# Substitutions in a nanobody against the ribonuclease P protein

The target was the ribonuclease P protein component from Candidatus Kaiserbacteria.

Target sequence: MTRDVRLKRADVAAFGRPSKRFHGALFSLSVAPLPPVRQWAYACIVSKRVAGKATHRNRIKRRCREAARRSLKEFPPQKPAALVFRAKEAAGEATFADIDADVRALVDKIARTGYNLSQ

Starting nanobody: QVQLQESGGGLVQAGGSLRLSCAVSGIIFSGSPLYWYRQAPGKQRELVAIIFTSGYIYYADSAKGRFTISRDNTKNTVYLQMDNLKPEDTAVYYCNAGDDSGSYWGQGTQVTVSS

The predicted pose of the binder on its target:
């Protein structure tokens, strides 16, 4: 079973300059290697501009993380990396189903482009 | 119980067209994004297109401009119109749907594009 690792706040801060950024309908995705890469790691970032209440932002983060876990388990990338999803304004009112669909599209884009830092 | 049944595959010459259909039951169809994937021999299954519940549509680069995804909520059916087909489009095509409980796949329909 492939392991997924949720990025901690300290790991996100150490997330260096991303080599690639991909855009979906609801999120953008930045990809970079982690120095101590085990499998893959992911984080979901939601600003106050997207949702003013902290409980609302936490709900979007939780849904994004679950969508990422599902997609990466079913469609693991070739190479382990850190994946940072940043919510766009449209994510504020999105259903979980559409969040899940957007995350799948972004993960698919990584798989096709052979996500590495030189690209 | 969720069931997805693809149809419409077949053999077609390069440059031709096919329309795939996928009948879906056992979920709230209008509340589910619908997906088309494909898998060529020896390759990983790859995403082709998504139709979101919002009506937003995503196409993979290989499909953009040639394929059209659509849905008919009255028939609980998602379609993939494939035009200007190329030999590299040869694959088993799968429809997929998901809800809070999981992800559900059909058994696939073969598309073969001859040169």

Every structure and effect on binding described here was predicted by computation, not measured.

1. The first mutant combined G to R at position 31 (CDR1) with G to F at position 98 (CDR3), numbering the nanobody sequentially. G31 grazed target A97, and G98 had no steady partner. The pair was predicted to be deleterious, so the starting design remained the incumbent. F98 packed against target R70, F96, A97 and D100, but framework E46 lost its packing on target R112, possibly offsetting that gain.

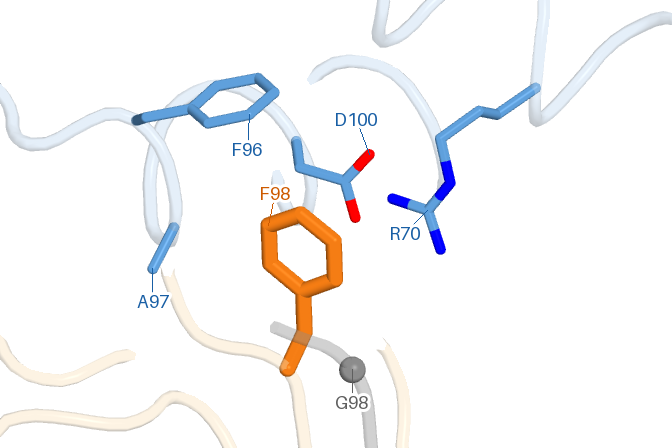
G to F at position 98, with the old side chain gray, the new one orange, and target R70, F96, A97 and D100 blue. The close-ups each come from a single predicted structure, whose polar contacts are dashed; a bond that most other predictions lack is treated as absent in the text.

2. Y to H at position 35 (CDR1) came with S to D at position 54 (CDR2). Y35 had rested on target A101 and R104, while S54 made a backbone hydrogen bond to target D98. Affinity was expected to fall sharply. No reliable pose emerged, although an aspartate beside target D98 could have been repelled.

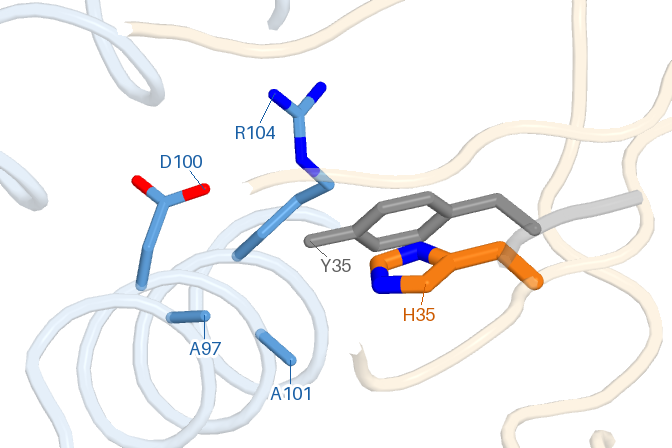
Y to H at position 35, with target A101 and R104.

3. This mutant carried T to I at position 53 (CDR2), with D to G at position 100 and S to P at position 103 (CDR3). T53 had hydrogen-bonded to target D98; the other two only brushed the target. The modelled interface improved, making this the incumbent. I53 kept the backbone bond and packed on target T95 and D98. Binder D99 gained a salt bridge to target R70, though binder N96 lost its bond to target R104. Glycine may have let the loop settle, but no substitution was tested alone.

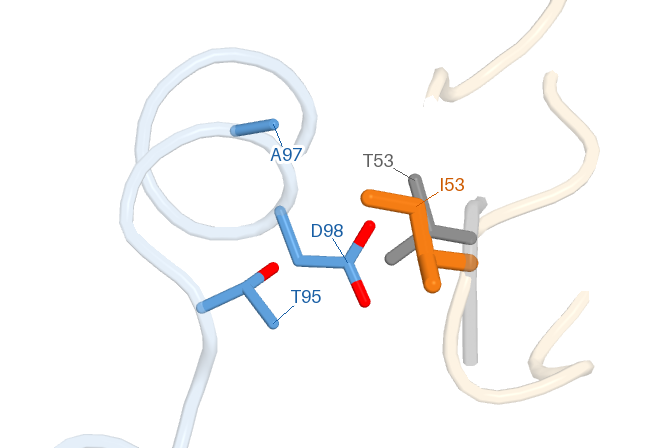
T to I at position 53, with target T95 and D98.

4. The substitutions were P to A at position 33 (CDR1), F to T at position 52 (CDR2) and S to T at position 101 (CDR3). P33 had covered target A97 and A101, F52 lay across target D98, A101 and D102, and S101 was peripheral. The set was predicted to be strongly deleterious. The pose was uncertain; threonine was perhaps too short to cover the helix.

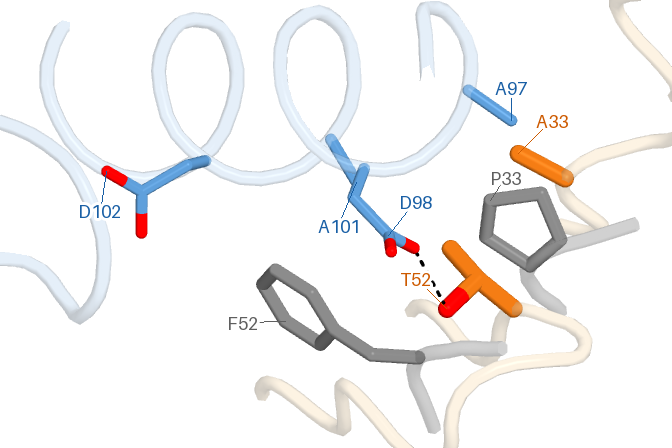
F to T at position 52 and P to A at position 33, with target A97, D98, A101 and D102.

5. I to V at position 50 (CDR2) accompanied S to N at position 54 and G to N at position 102 (CDR3). On the target, I50 had packed against A101 and A105, S54 bonded to D98, and G102 skimmed E74. Predicted affinity dropped steeply, with no dependable pose. Valine may have left a gap over the small alanines.

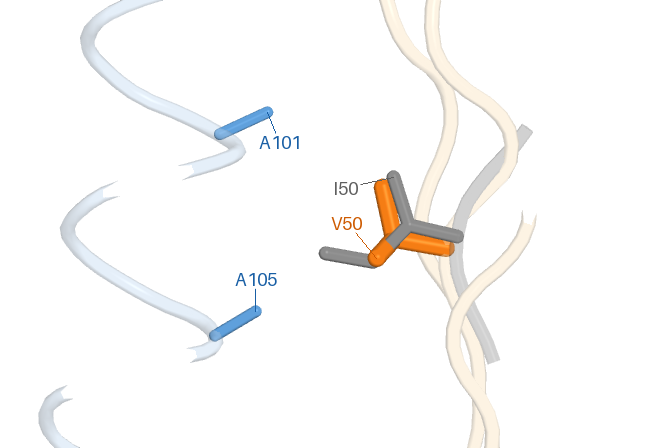
I to V at position 50, with target A101 and A105.

6. CDR3 received D to Y at position 99 and S to D at position 101. D99 had formed a salt bridge with target R70, and S101 lightly touched target E74 and R104. The changes were expected to reduce affinity greatly. The nanobody could not be placed confidently; removing the bridge and adding an acid near target E74 were plausible costs.

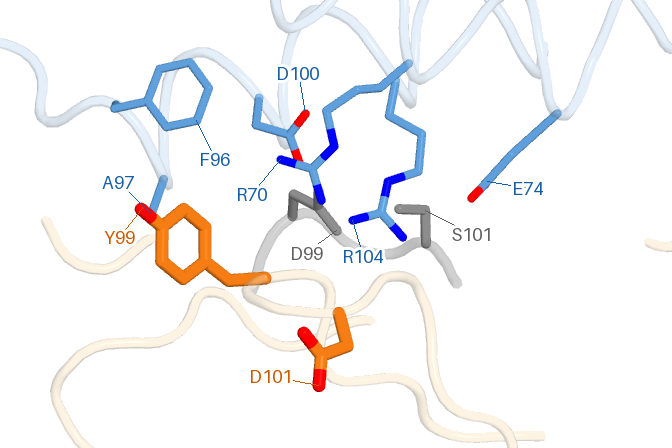
D to Y at position 99 and S to D at position 101, with target R70, E74 and R104.

7. CDR2 received I to L at position 53, Y to H at position 56 and Y to M at position 58. I53 had contacted target T95 and D98, Y56 target loop residue A25, and Y58 target A105. The modelled interface deteriorated severely, leaving no trustworthy pose. The broad tyrosine rings may have covered these alanines better than their replacements.

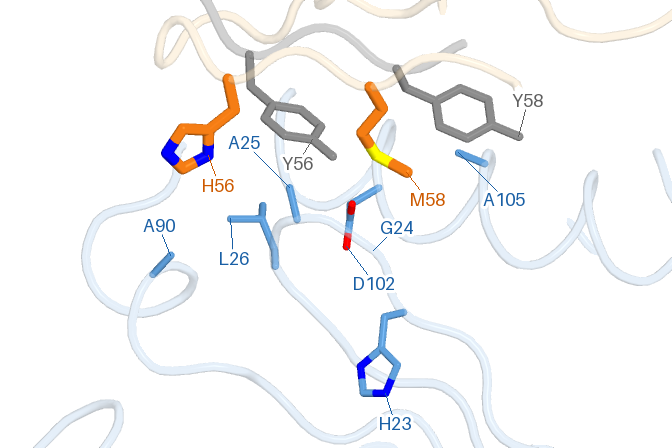
Y to M at position 58 and Y to H at position 56, with target A25 and A105.

8. P to I at position 33 was joined by Y to H at position 35 and Y to F at position 56. P33 and Y35 had together covered target A97, A101 and R104, and Y56 met target A25. The combination was predicted to be highly deleterious. Its pose was unresolved, as in mutant 2, casting suspicion on their shared H35.

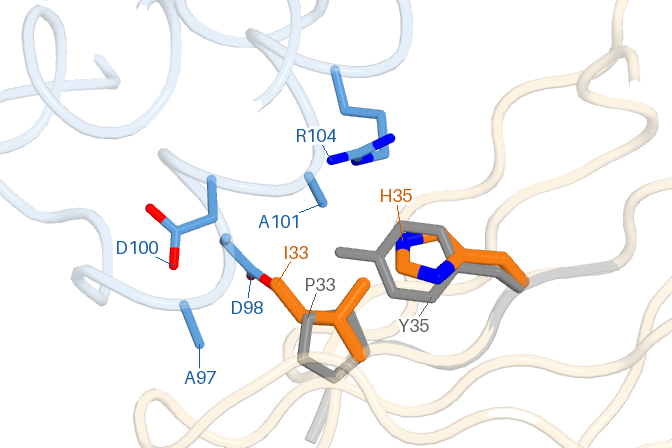
P to I at position 33 and Y to H at position 35, overlaid on the incumbent's pose with target A97, A101 and R104.

9. This mutant combined Y to F at position 35, F to Y at position 52, Y to D at position 56 and S to A at position 101. Y35 and F52 had shared target A101, with Y35 also reaching R104; Y56 lay on target A25, and S101 was marginal. Expected affinity fell greatly. Y52 added a hydrogen bond to target D102, and binder G100 a backbone bond to target R104. However, F35 lost target R104, D56 scarcely reached target A25, and I50 left target A105. Lost packing apparently outweighed the new bonds.

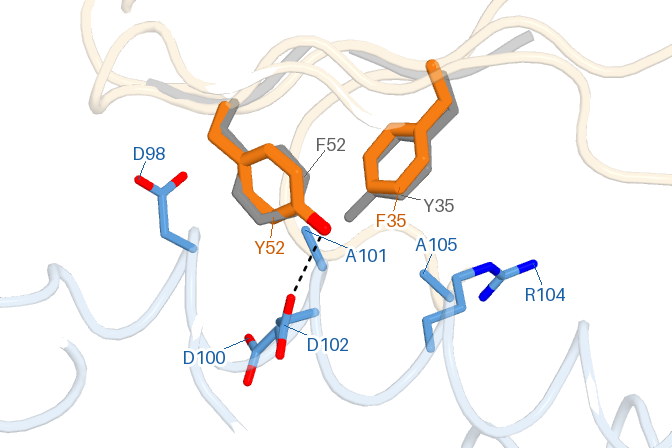
F to Y at position 52 and Y to F at position 35, with target A101, D102 and R104.

10. I to H at position 53 was paired with G to Q at position 100. I53 had rested on target T95 and D98, while G100 grazed target R104. A large loss of affinity was predicted, and no reliable contacts were available to explain it.

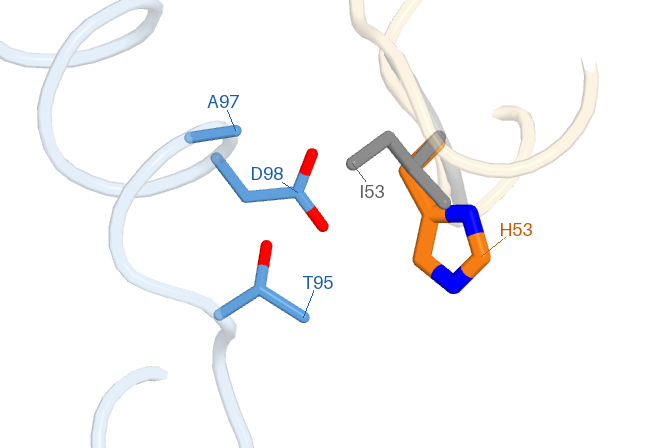
I to H at position 53, with target T95 and D98.

11. The same residues, beside target D98 and R104 respectively, underwent I to K at position 53 and G to L at position 100. The pair was predicted to be strongly deleterious. No convincing pose formed, despite lysine's potential attraction to target D98. Together with mutant 10, this hinted that bulk at binder position 100 was unwelcome, though position 53 could equally have been responsible.

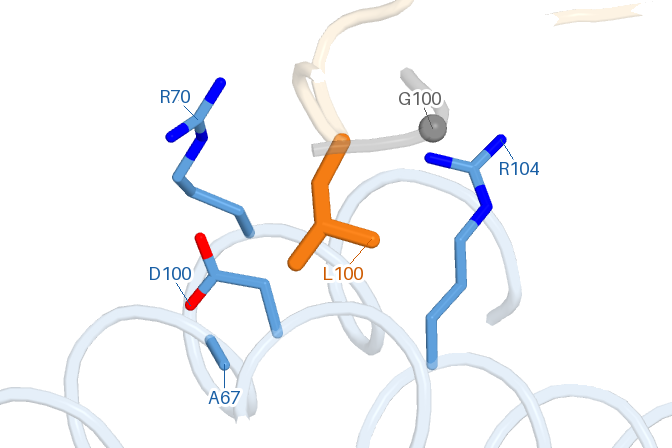
G to L at position 100, with target R70, D100 and R104.

12. The substitutions were I to T at position 50, Y to S at position 56, Y to H at position 58 and G to H at position 102. The first three sites had covered target A101, A105 and A25, and G102 brushed target E74. The modelled interface deteriorated markedly and lacked a settled pose. Smaller, more polar side chains probably matched these methyl groups poorly.

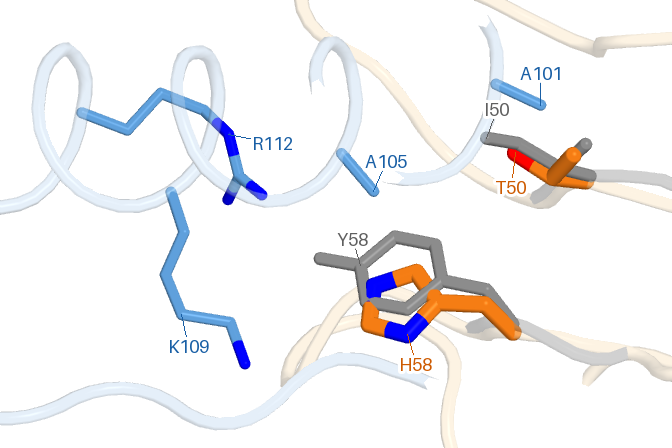
Y to H at position 58 and I to T at position 50, overlaid on the incumbent's pose with target A101, A105 and K109.

13. S to I at position 54 and Y to L at position 56 came with D to S at position 99 and G to D at position 100. The old residues had met target D98, A25, R70 and, faintly, R104, respectively. Predicted affinity was much reduced. With no credible pose, loss of the ring and of the salt bridge remained only possible causes.

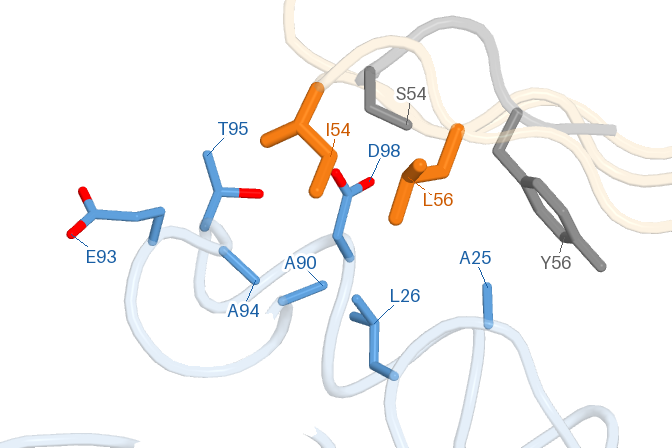
S to I at position 54 and Y to L at position 56, with target A25 and D98.

14. This mutant carried G to R at position 31, F to M at position 52, I to T at position 53 and G to F at position 98. Neither glycine had a steady partner; F52 had covered target D98, A101 and D102, and I53 target T95 and D98. The set was expected to enhance affinity and became the incumbent. In a shifted pose, F98 packed on target R70, F96, A97 and D100, M52 retained target A101 and D102, T53 regained its side-chain bond to target D98, and R31 grazed target A97. Y58 gained a hydrogen bond to target D108, while binder D99 lost its salt bridge and S54 its backbone bond. R31 and F98 had been unfavorable together in mutant 1, so their value seemingly depended on context; flexible methionine may have helped accommodate the shift.

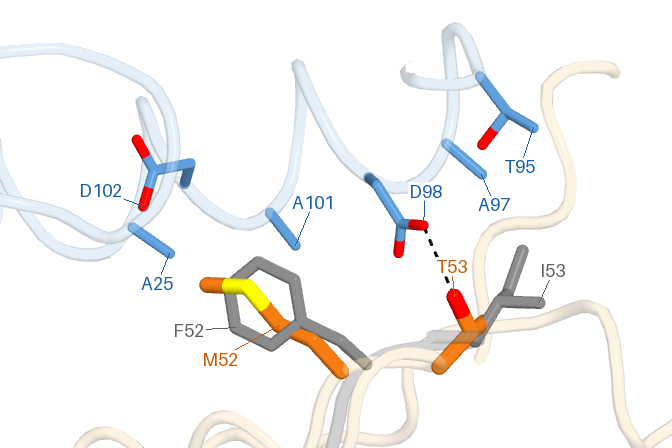
F to M at position 52 and I to T at position 53, with target D98, A101 and D102.

15. Y to K at position 35 accompanied I to L at position 50. Both old residues had touched target A101, with I50 also covering target R104 and A105. The pair was predicted to be severely deleterious. The pose was indeterminate, but target R104 may have repelled the lysine.

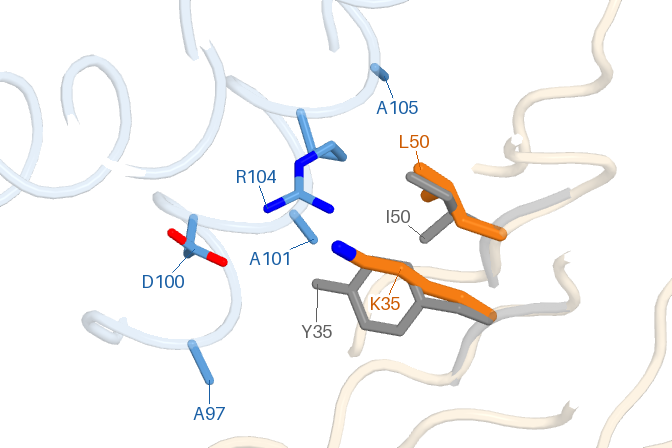
I to L at position 50 and Y to K at position 35, overlaid on the incumbent's pose with target A101, R104 and A105.

16. Y to R at position 35 joined Y to I at position 56 and G to F at position 100. On the target, Y35 had contacted A101, Y56 covered G24 and A25, and G100 skimmed F96 and A97. The modelled interface deteriorated greatly, with no secure pose. Lost tyrosine packing, positive charge near target R104 or crowding in CDR3 could each have contributed.

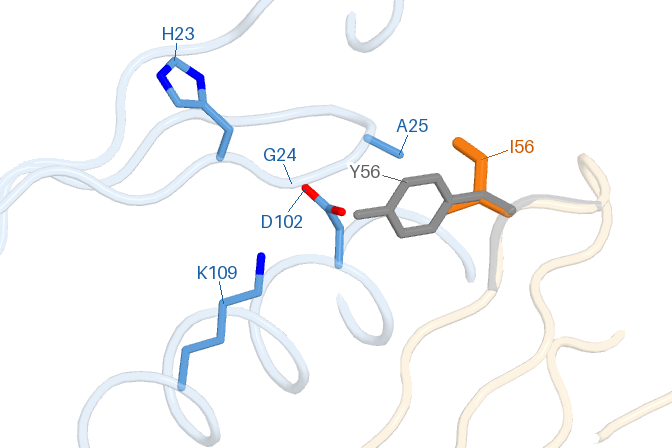
Y to I at position 56, overlaid on the incumbent's pose with target G24 and A25.

17. P to A at position 33 was combined with P to S at position 103. P33 had packed on target A97, D98 and A101, whereas P103 hardly touched target R70. The pair was predicted to be beneficial and was carried forward. A33 kept only target A97, and S103 stayed marginal. Y35, however, gained hydrogen bonds to target D100 and the backbone of target A101, plus packing on target R104. The smaller alanine may have let Y35 approach, suggesting that mutant 4 suffered from its other substitutions or its different background.

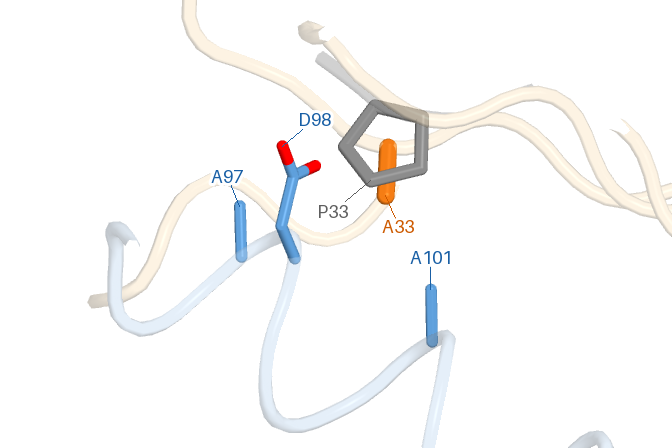
P to A at position 33, with target A97, D98 and A101.

18. Y to I at position 58 came with F to K at position 98. Y58 had packed on target A105, D108 and K109 and hydrogen-bonded to D108; F98 lay against target R70, F96, A97 and D100. Affinity was expected to fall steeply. No pose was reliable, but isoleucine could not supply the hydroxyl bond, and lysine probably disfavored target R70.

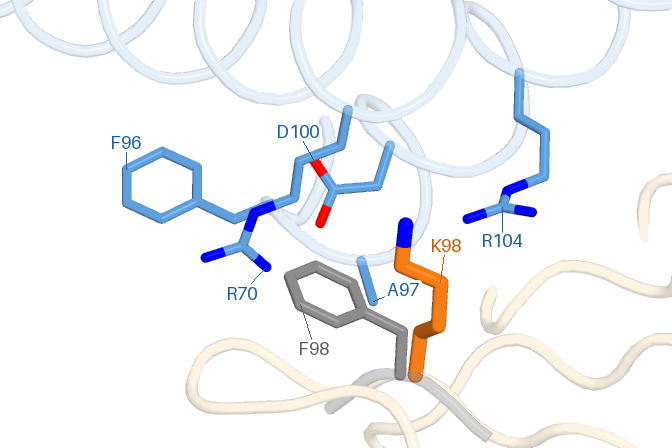
F to K at position 98, with target R70, F96, A97 and D100.

Mutant 17 was the best design overall, predicted to bind far better than the starting nanobody. It differed by R31, A33, M52, F98 and G100, positions 53 and 103 having reverted.

Final nanobody: QVQLQESGGGLVQAGGSLRLSCAVSGIIFSRSALYWYRQAPGKQRELVAIIMTSGYIYYADSAKGRFTISRDNTKNTVYLQMDNLKPEDTAVYYCNAFDGSGSYWGQGTQVTVSS

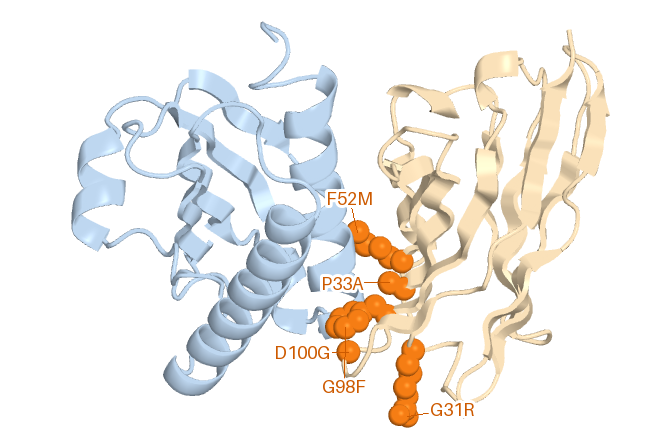
The final complex, with the target pale blue, the binder pale orange and side chains that differ from the start as orange spheres.

The predictions favored nonpolar cover over the target's helical A97, A101 and A105, supplied by a small A33, branched I50 and flexible M52. They also favored aromatic rings around that strip: F98 beside target R70 and F96, Y56 on target A25, and Y35 and Y58, which combined packing with hydrogen bonds to target D100 and D108. Small, polar T53 and S54 engaged target D98. The framework contributed too, with Y37 on target F75, L47 on target R104 and D108, and salt bridges from R45 and E46 to target E74 and R112.

The predictions disfavored mutants that replaced I50 or the tyrosines at 35, 56 and 58, put positive charge at binder positions 35 or 98, or added bulk at binder positions 54 or 100. Because every mutant carried several substitutions, these preferences were inferred from combinations.